# Minibinder design against ethanolamine-phosphate cytidylyltransferase

The target was ethanolamine-phosphate cytidylyltransferase from Bilateria.

Target sequence: MATTQTIIEFAEGRAPRPTDKIVYVCGAFDLFHIGHLSFLEEAAKLGDYLIVGILNDQIINEYKGSNHPIMSLHERVLSVLAYKPVNEVVIGAPYCVSDDIIDRFNISVVCQGSRVPHHDKSGNDPFEAPKRRGIYCEVDSGSDMTTEKIIERIIEHR

Starting binder sequence: SRSFRKKLRKKAVKMRKKGYQNLIKELFEDDDDDDDDDDEEIEELEDFIDELIDEVEKTLESQ

Co-folded model of the target and the binder:
């Protein structure tokens, strides 16, 4: 069946090698736009294997409110996987990058865009563990585009 | 594979277009005084959405 063939081909990505420098990023990736693409391009340059954590709908709505996310988890996952340098996706990733996640995936670098500040609901730093381990990195994607700016422009276009 | 990724990209583009269209629909329904001047505004927004999508796709093609 075509659906079964597509899933099999999709799932046949390579496993990480012991020598790979593994980069981890996490986000909503809603309405995938040039800001997301530019960020993923810069993150991919930091290593050999790119893992993208994609937040579930409930987490995103808790932080952004309103109709967020616009696209479902499944749709956001497919958008990210269409970008060839992405090696693996963690579906429904937690908001905080814990020691357990770093150890489980053998993460070498945790990367965030320098243009987007983050705090969890308790005011804690979701990147405390990567920072403490010395593997946290911020990159400048070169793009100011955000999902929120796109929505604001649509509202203001009226 | 390369062919699989290309099919995935096409599907993702269609899904993003639908996501934007649903967003516009919700915004104009909430604004609501119905038939308004919506047609021209919707056309302008659809052009903006097409530009956003094209920006990503052109960047991917130039790689």
């Amino acid at each position: 069946m075509a659906t079964t063939q597509t899933i099999i081909e999709f799932a046949e990505g390579r496993a990480p090698r012991p020598t790979d420098k593994i980069v981890y990023v996490c986000g909503a990736f809603d309405l995938f736009h040039i800001g997301h693409l530019s960020f993923l391009e810069e993150a991919a340059k930091l290593g050999d294997y790119l893992i993208v954590g994609i937040l579930n709908d409930q987490i995103i709505n808790e932080y952004k409110g309103s109709n967020h996310p616009i696209m479902s988890l499944h749709e956001r996952v497919l958008s990210v996987l269409a970008y060839k340098p992405v090696n693996e996706v963690v579906i429904g990733a937690p908001y905080c990058v814990s020691d357990d996640i770093i150890d489980r995936f053998n993460i070498s670098v945790v990367c965030q865009g320098s243009r987007v500040p983050h705090h969890d609901k308790s005011g804690n730093d979701p990147f405390e563990a990567p920072k403490r381990r010395g593997i946290y990195c911020e990159v400048d994607s070169g793009s100011d585009m955000t999902t929120e700016k796109i929505i604001e422009r649509i509202i203001e276009h009226r | 594979s390369r062919s699989f990724r290309k099919k995935l990209r096409k599907k993702a583009v269609k899904m993003r277009k639908k996501g934007y269209q649903n967003l516009i629909k919700e915004l104009f329904e909430d604004d609501d005084d119905d038939d308004d001047d919506d047609d021209e505004e919707i056309e302008e927004l659809e052009d903006f959405i097409d530009e956003l999508i094209d920006e990503v796709e052109k960047t991917l093609e130039s790689q």

All structures and binding effects here are model predictions, not experimental findings.

## Trial 1: Phe4→Met

When Phe4→Met was tested, its predicted binding came out level with the incumbent, the starting design. Early in the binder's first helix, Phe4 had rested against target Glu9 and Phe10. Methionine only grazed Phe10, but binder Arg5 picked up that ring and a hydrogen bond to the backbone of target Tyr83, perhaps offsetting the loss.

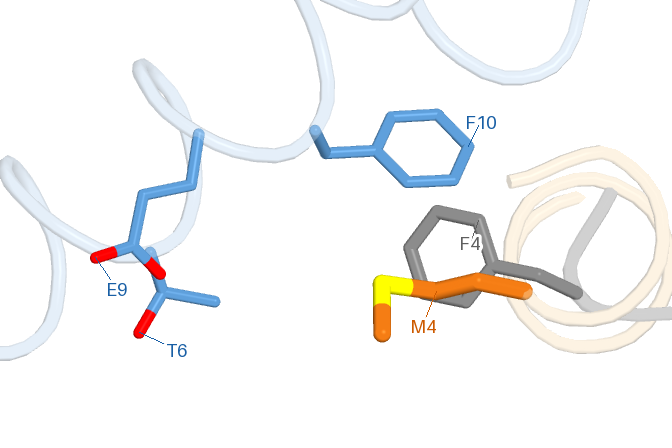
Phe4→Met near target Thr6, Glu9 and Phe10, with the old side chain in gray, the new one in orange and target residues in blue. Each close-up shows one of several predicted models, with close polar atoms joined by dashes; the text counts only contacts that most of the models share.

## Trial 2: Asp31→Ala

Between the incumbent and the Asp31→Ala variant, neither was the better predicted binder. Position 31, in the acidic loop joining the binder's helices, made no lasting target contact with either side chain. Elsewhere, binder Leu8 lost target Phe10 at no apparent cost.

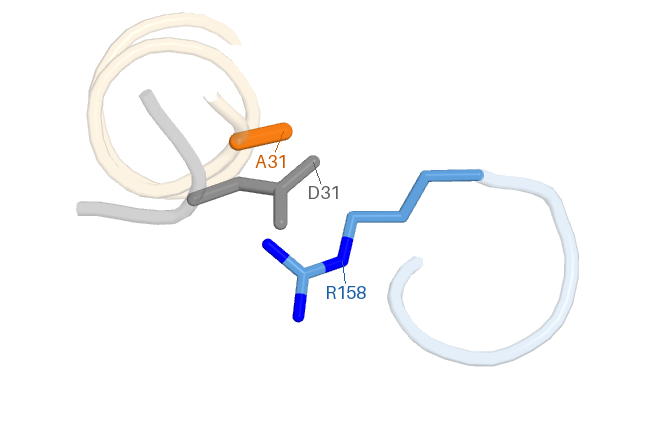
Asp31→Ala with target Arg158.

## Trial 3: Tyr20→His/Leu27→Lys/Phe28→Tyr

In simulations of the complex, the Tyr20→His/Leu27→Lys/Phe28→Tyr variant was predicted to bind far less favorably than the incumbent and could not be placed reliably. In the first helix, Tyr20 had lain against target Leu31, Ile150 and Ile154, Leu27 against Ile155, and Phe28 against Arg158. More polar side chains probably suited this largely hydrophobic surface poorly, though no single substitution could be blamed.

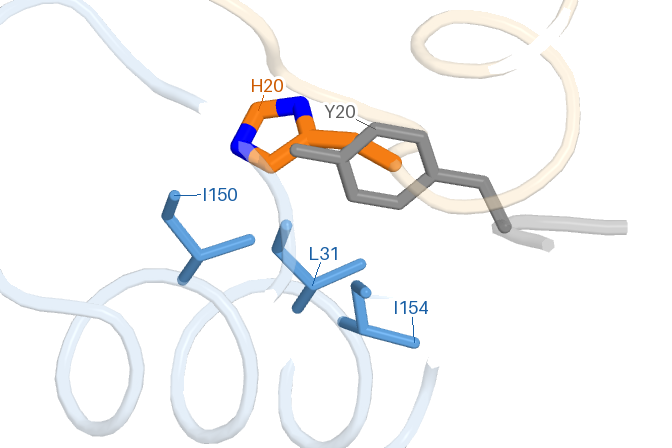
Tyr20→His with target Leu31, Ile150 and Ile154.

## Trial 4: Glu26→Gln/Leu27→Phe/Leu45→Tyr

Glu26→Gln/Leu27→Phe/Leu45→Tyr appeared to impair predicted binding severely, leaving the binder's position uncertain. Glu26 had had no regular partner on the target. Leu27 had touched target Ile155, while Leu45, in the binder's second helix, had met Ile154 and His157. Rings in place of both leucines may have crowded the target's C-terminal helix.

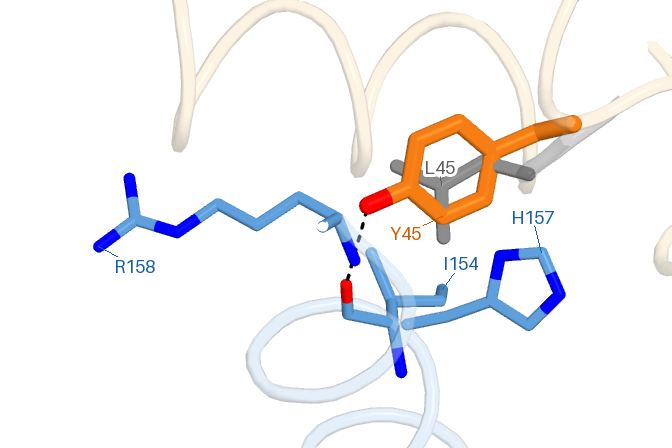
Leu45→Tyr with target Ile154, His157 and Arg158.

## Trial 5: Asp31→Gln

On testing, Asp31→Gln finished even with the incumbent in predicted binding. The longer, neutral side chain just reached from the binder's loop to target Arg158, a contact apparently too marginal to matter.

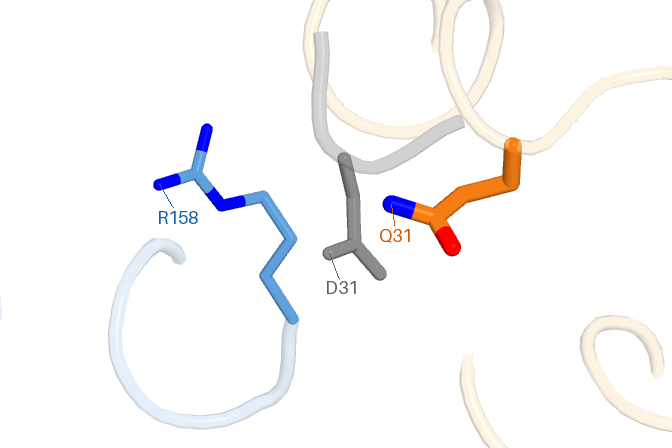
Asp31→Gln with target Arg158, the old binder superimposed on the new pose.

## Trial 6: Arg16→Lys/Tyr20→Trp/Leu27→Met

Of the incumbent and the Arg16→Lys/Tyr20→Trp/Leu27→Met variant, the incumbent was by far the better predicted binder. The variant found no dependable pose. Binder Arg16 had hydrogen-bonded to the backbone of target Phe32 and leaned on Phe32 and Met71. Lysine's shorter reach, tryptophan's bulk beside target Leu31, Ile150 and Ile154, or methionine's flexibility beside Ile155 could each have contributed.

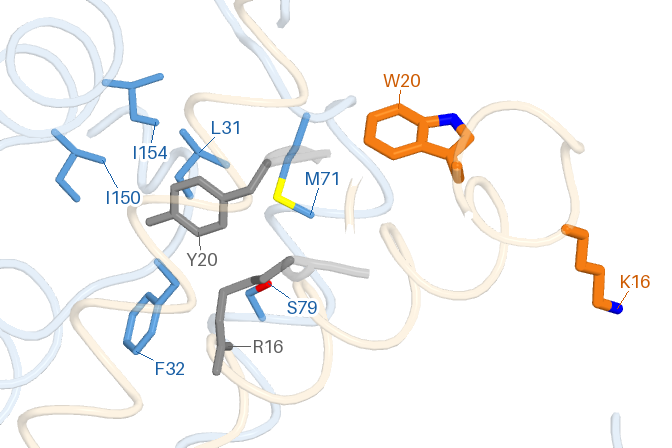
Arg16→Lys/Tyr20→Trp with target Leu31, Phe32, Met71, Ser79, Ile150 and Ile154, the variant superimposed on the earlier design's pose.

## Trial 7: Leu27→Phe

In the modelled complex, the Leu27→Phe variant bound less favorably than the incumbent, with no trustworthy placement. Phenylalanine is also hydrophobic, so its size or flat shape probably fitted less well than leucine beside target Ile155. The loss was smaller than in trial 4, suggesting that the other substitutions there had added to the damage.

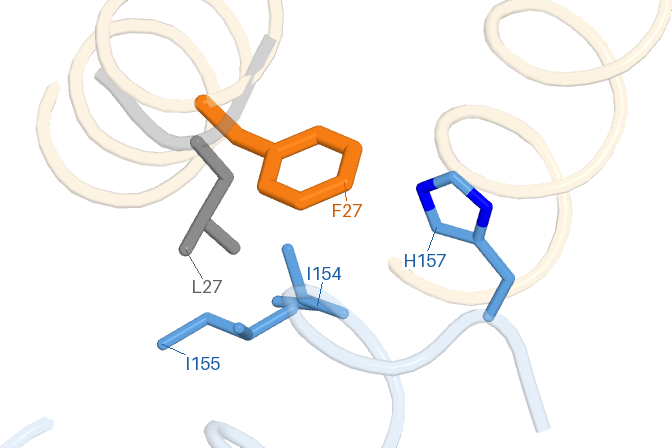
Leu27→Phe with target Ile154, Ile155 and His157.

## Trial 8: Leu52→Ser

Leu52→Ser appeared to weaken predicted binding greatly, and the binder no longer docked convincingly. From the middle of the second helix, Leu52 had packed against target Ile150. Small, polar serine probably left that hydrophobic surface uncovered and may also have destabilized the binder's helix.

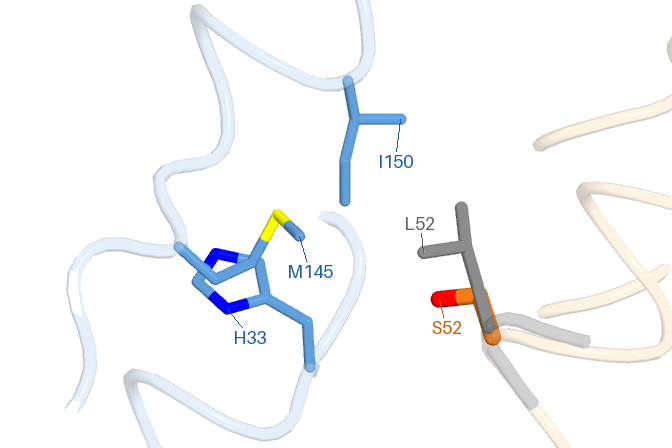
Leu52→Ser with target His33, Met145 and Ile150.

## Trial 9: Ala12→Leu/Glu26→Arg/Phe48→Trp

When Ala12→Leu/Glu26→Arg/Phe48→Trp was tested, it came out ahead in predicted binding and became the incumbent. In the first helix, Ala12 had only skimmed target Leu78, Ser79 and Ala82, whereas leucine settled onto Leu78 and Ser79. In the second, Trp48 kept phenylalanine's contact with target Arg153 and extended to Ile150. Arg26 merely brushed target Asn67.

The backbone of binder Leu27 also gained a hydrogen bond to target Arg158, while binder Leu8, Arg9 and Met15 lost contacts with target Leu81, Ala82 and Leu78, respectively. Fuller hydrophobic packing plausibly drove the gain, but the substitutions were not tested separately.

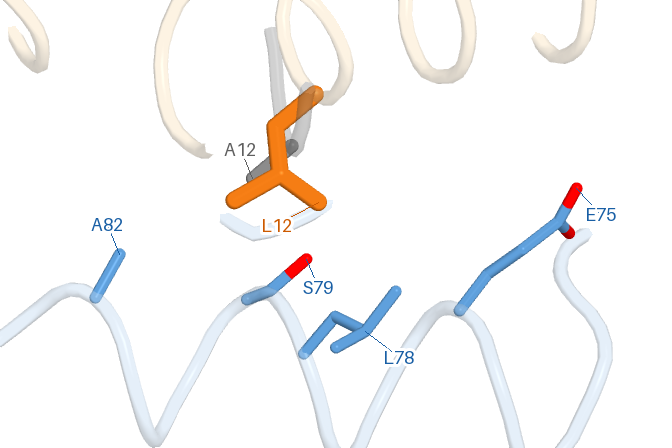
Ala12→Leu with target Glu75, Leu78, Ser79 and Ala82.

## Trial 10: Glu41→Asn

Of the incumbent and the Glu41→Asn variant, neither was predicted to bind better. Glu41, in the binder's second helix, had hardly reached target His157, while asparagine hydrogen-bonded to its backbone. Such a bond may do little more than replace one to water, and the substitution was not kept.

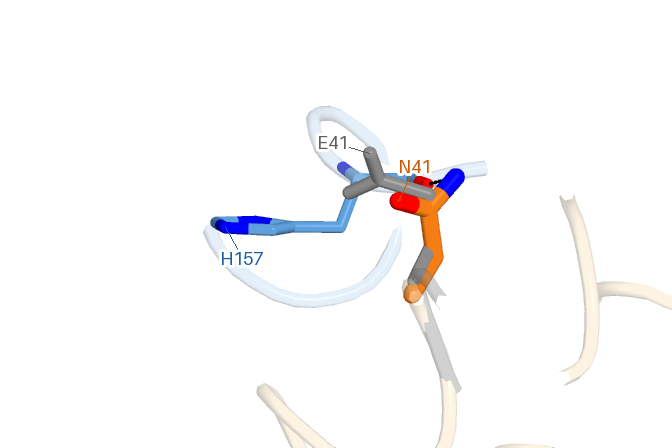
Glu41→Asn with target His157.

## Trial 11: Gly19→Val

In simulations, the Gly19→Val variant was predicted to bind more favorably than the incumbent and replaced it. Lacking a side chain, Gly19 in the first helix had scarcely touched target Ile70 and Met71. Valine packed against Met71, probably filling a gap beside this hydrophobic loop. Binder Tyr20, Phe28 and Gln63 also gained contacts with target Ile154, His157 and Pro85, respectively.

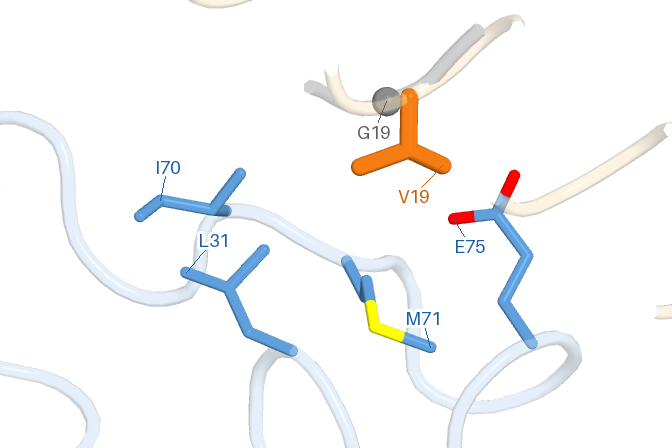
Gly19→Val with target Leu31, Ile70, Met71 and Glu75.

## Trial 12: Glu43→Gln

Glu43→Gln appeared to have no effect on predicted binding. Neither side chain at this second-helix position engaged the target, which probably explained why removing the charge made no difference.

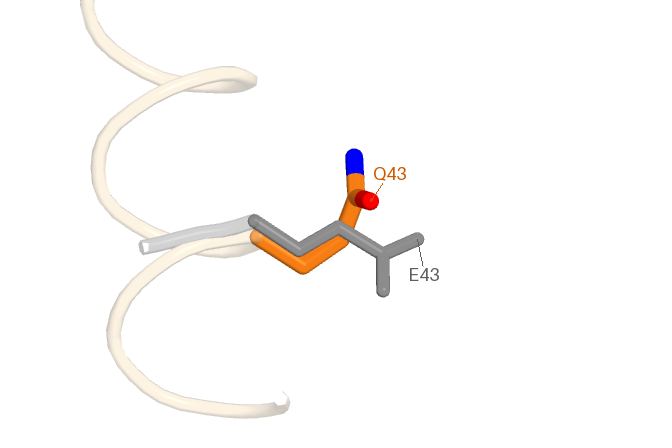
Glu43→Gln, with no target residue near enough to be drawn.

## Trial 13: Met15→Val/Arg16→Leu/Thr59→Ile

On testing, Met15→Val/Arg16→Leu/Thr59→Ile moved ahead of the incumbent in predicted binding and was carried forward. Val15 retained methionine's contact with target Glu75. Arg16 had by then been only grazing target Phe32 and Ser79, and leucine packed on Met71 instead. Late in the second helix, Ile59 met target Ile34 and Leu37 as threonine had, but with a fully nonpolar side chain.

Binder Leu12 shifted from target Leu78 to Phe32, and binder Lys11 took up Leu78. A better hydrophobic match at positions 16 and 59 was a likely reason for the gain, though credit belonged to the set.

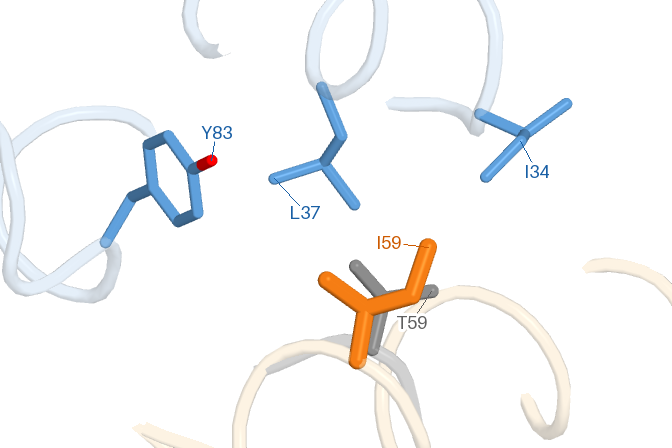
Thr59→Ile with target Ile34, Leu37 and Tyr83.

## Trial 14: Arg9→Gln/Lys18→Arg/Glu41→Asn

Between the incumbent and the Arg9→Gln/Lys18→Arg/Glu41→Asn variant, the predictions favored neither. In the first helix, Gln9 turned a glancing contact with target Ala82 into a hydrogen bond to its backbone. Arg18 formed a salt bridge with target Glu75, which lysine had not engaged. Asn41 this time only brushed target His157. The new polar links may have barely repaid the cost of shedding water.

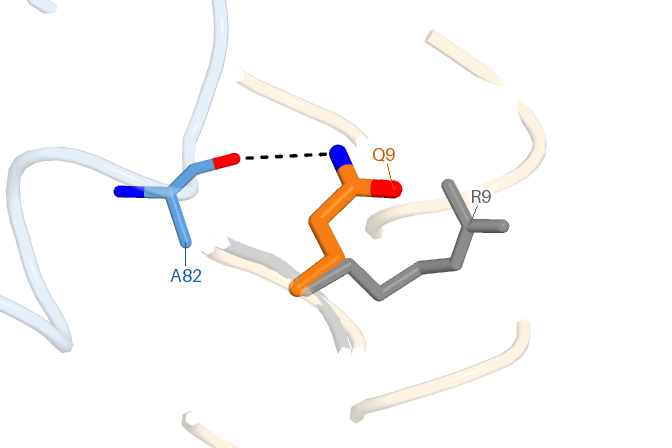
Arg9→Gln with target Ala82.

## Trial 15: Lys11→Phe/Leu12→Asn/Leu60→Phe

In the modelled complex, the Lys11→Phe/Leu12→Asn/Leu60→Phe variant bound much less favorably than the incumbent. Phe11 lay on target Leu78 as lysine had. Asn12 hydrogen-bonded to target Ser79 but gave up leucine's contact with Phe32. In the second helix, Phe60 kept target Ala82 and Tyr83 and added Phe32. These contacts did not readily explain so large a drop, though burying a polar amide at position 12 or crowding at position 60 were possible causes.

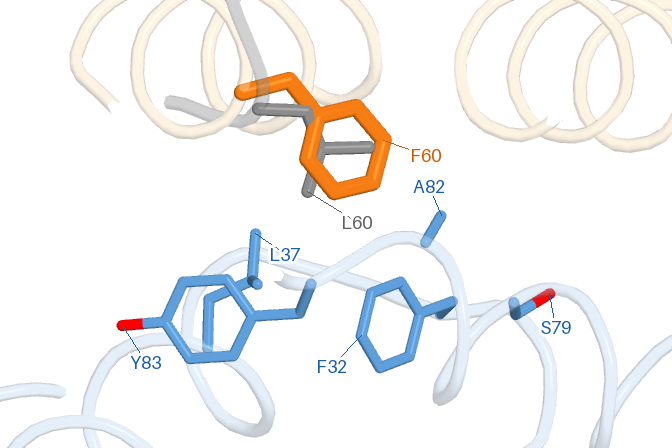
Leu60→Phe with target Phe32, Leu37, Ser79, Ala82 and Tyr83.

## Trial 16: Asp31→Ala

Asp31→Ala, now on the current incumbent, appeared to leave predicted binding unchanged. This time the loop alanine rested on target Arg158, and binder Arg5 gained a salt bridge with target Glu12. Both contacts were probably too peripheral to help.

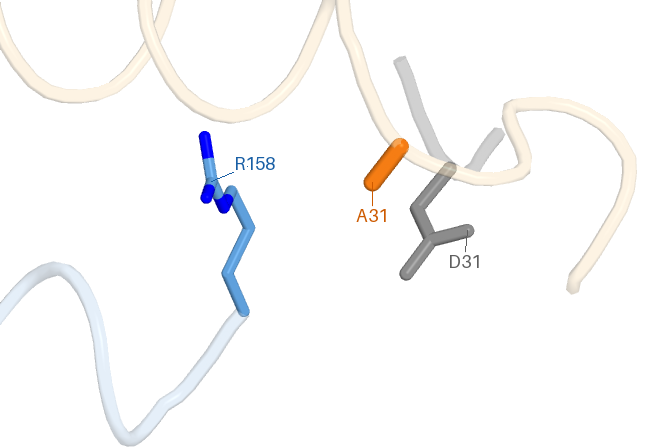
Asp31→Ala with target Arg158.

## Trial 17: Arg9→Met/Leu12→Phe/Leu23→Gln

When Arg9→Met/Leu12→Phe/Leu23→Gln was tested, it fell far behind the incumbent in predicted binding and yielded no reliable pose. Arg9 had been only lightly in touch with target Ala82, but Leu12 had fitted against Phe32 and Ser79, and Leu23 against Ile70. An oversized ring at position 12 or a polar group at position 23 could have disrupted the first helix's packing, but their effects could not be separated.

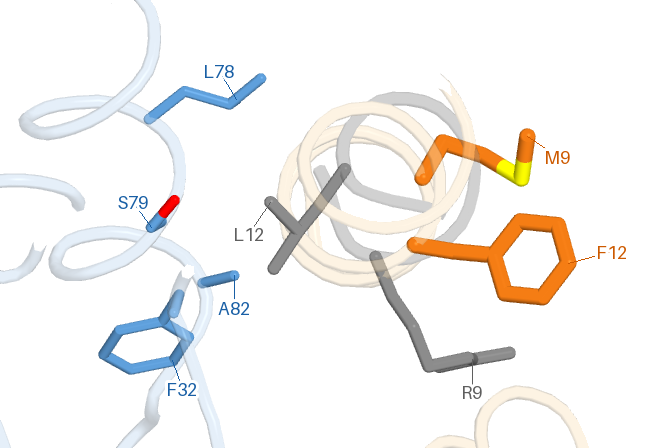
Leu12→Phe/Arg9→Met with target Phe32, Leu78, Ser79 and Ala82, the variant superimposed on the earlier design's pose.

## The best design

The best design came from trial 13 and carried Ala12→Leu/Met15→Val/Arg16→Leu/Gly19→Val/Glu26→Arg/Phe48→Trp/Thr59→Ile. It was predicted to bind far better than the starting design, with a confidently modelled interface.

Final binder sequence: SRSFRKKLRKKLVKVLKKVYQNLIKRLFEDDDDDDDDDDEEIEELEDWIDELIDEVEKILESQ

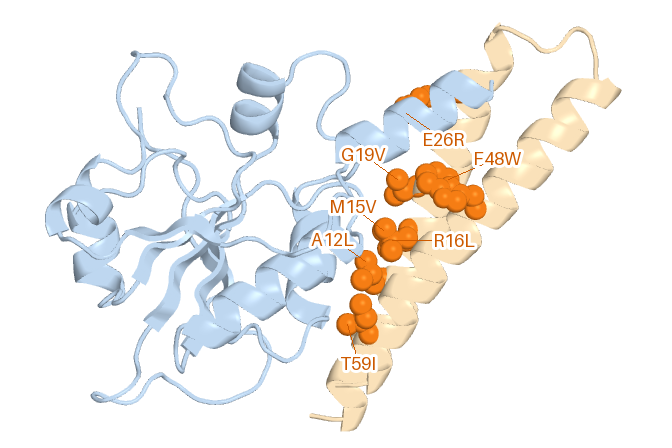
The whole final complex, with the target in pale blue, the binder in pale orange and side chains that differ from the start as orange spheres.

## What the target wants from a binder

The predictions favored broad hydrophobic coverage from both binder helices. On the first, that meant compact aliphatic side chains: Leu8 on target Leu78, Leu81 and Ala82, Leu12 on Phe32 and Ser79, Val15 on Glu75, Leu16 and Val19 on Met71, and Leu23 on Ile70. The target's C-terminal stretch, from Ile150 to Arg158, was covered by binder Tyr20, Leu27, Phe28, Leu45, Trp48, Ile49 and Leu52. Binder Val56, Ile59 and Leu60 completed the surface over target Phe32, His33, Ile34, Leu37, Ala82 and Tyr83.

Single substitutions gave the firmest guidance, favoring valine over glycine at binder position 19, leucine over phenylalanine at 27, and leucine over serine at 52. Combined substitutions suggested, less surely, keeping tyrosine at 20 and avoiding polar side chains at 12 and 23 or rings at 12, 45 and 60. Changes at 4, 31, 41 and 43, and extra peripheral hydrogen bonds or salt bridges, brought no predicted gain. Overall, the predictions favored filling gaps with nonpolar side chains of fitting size while preserving the leucines already packed against the target.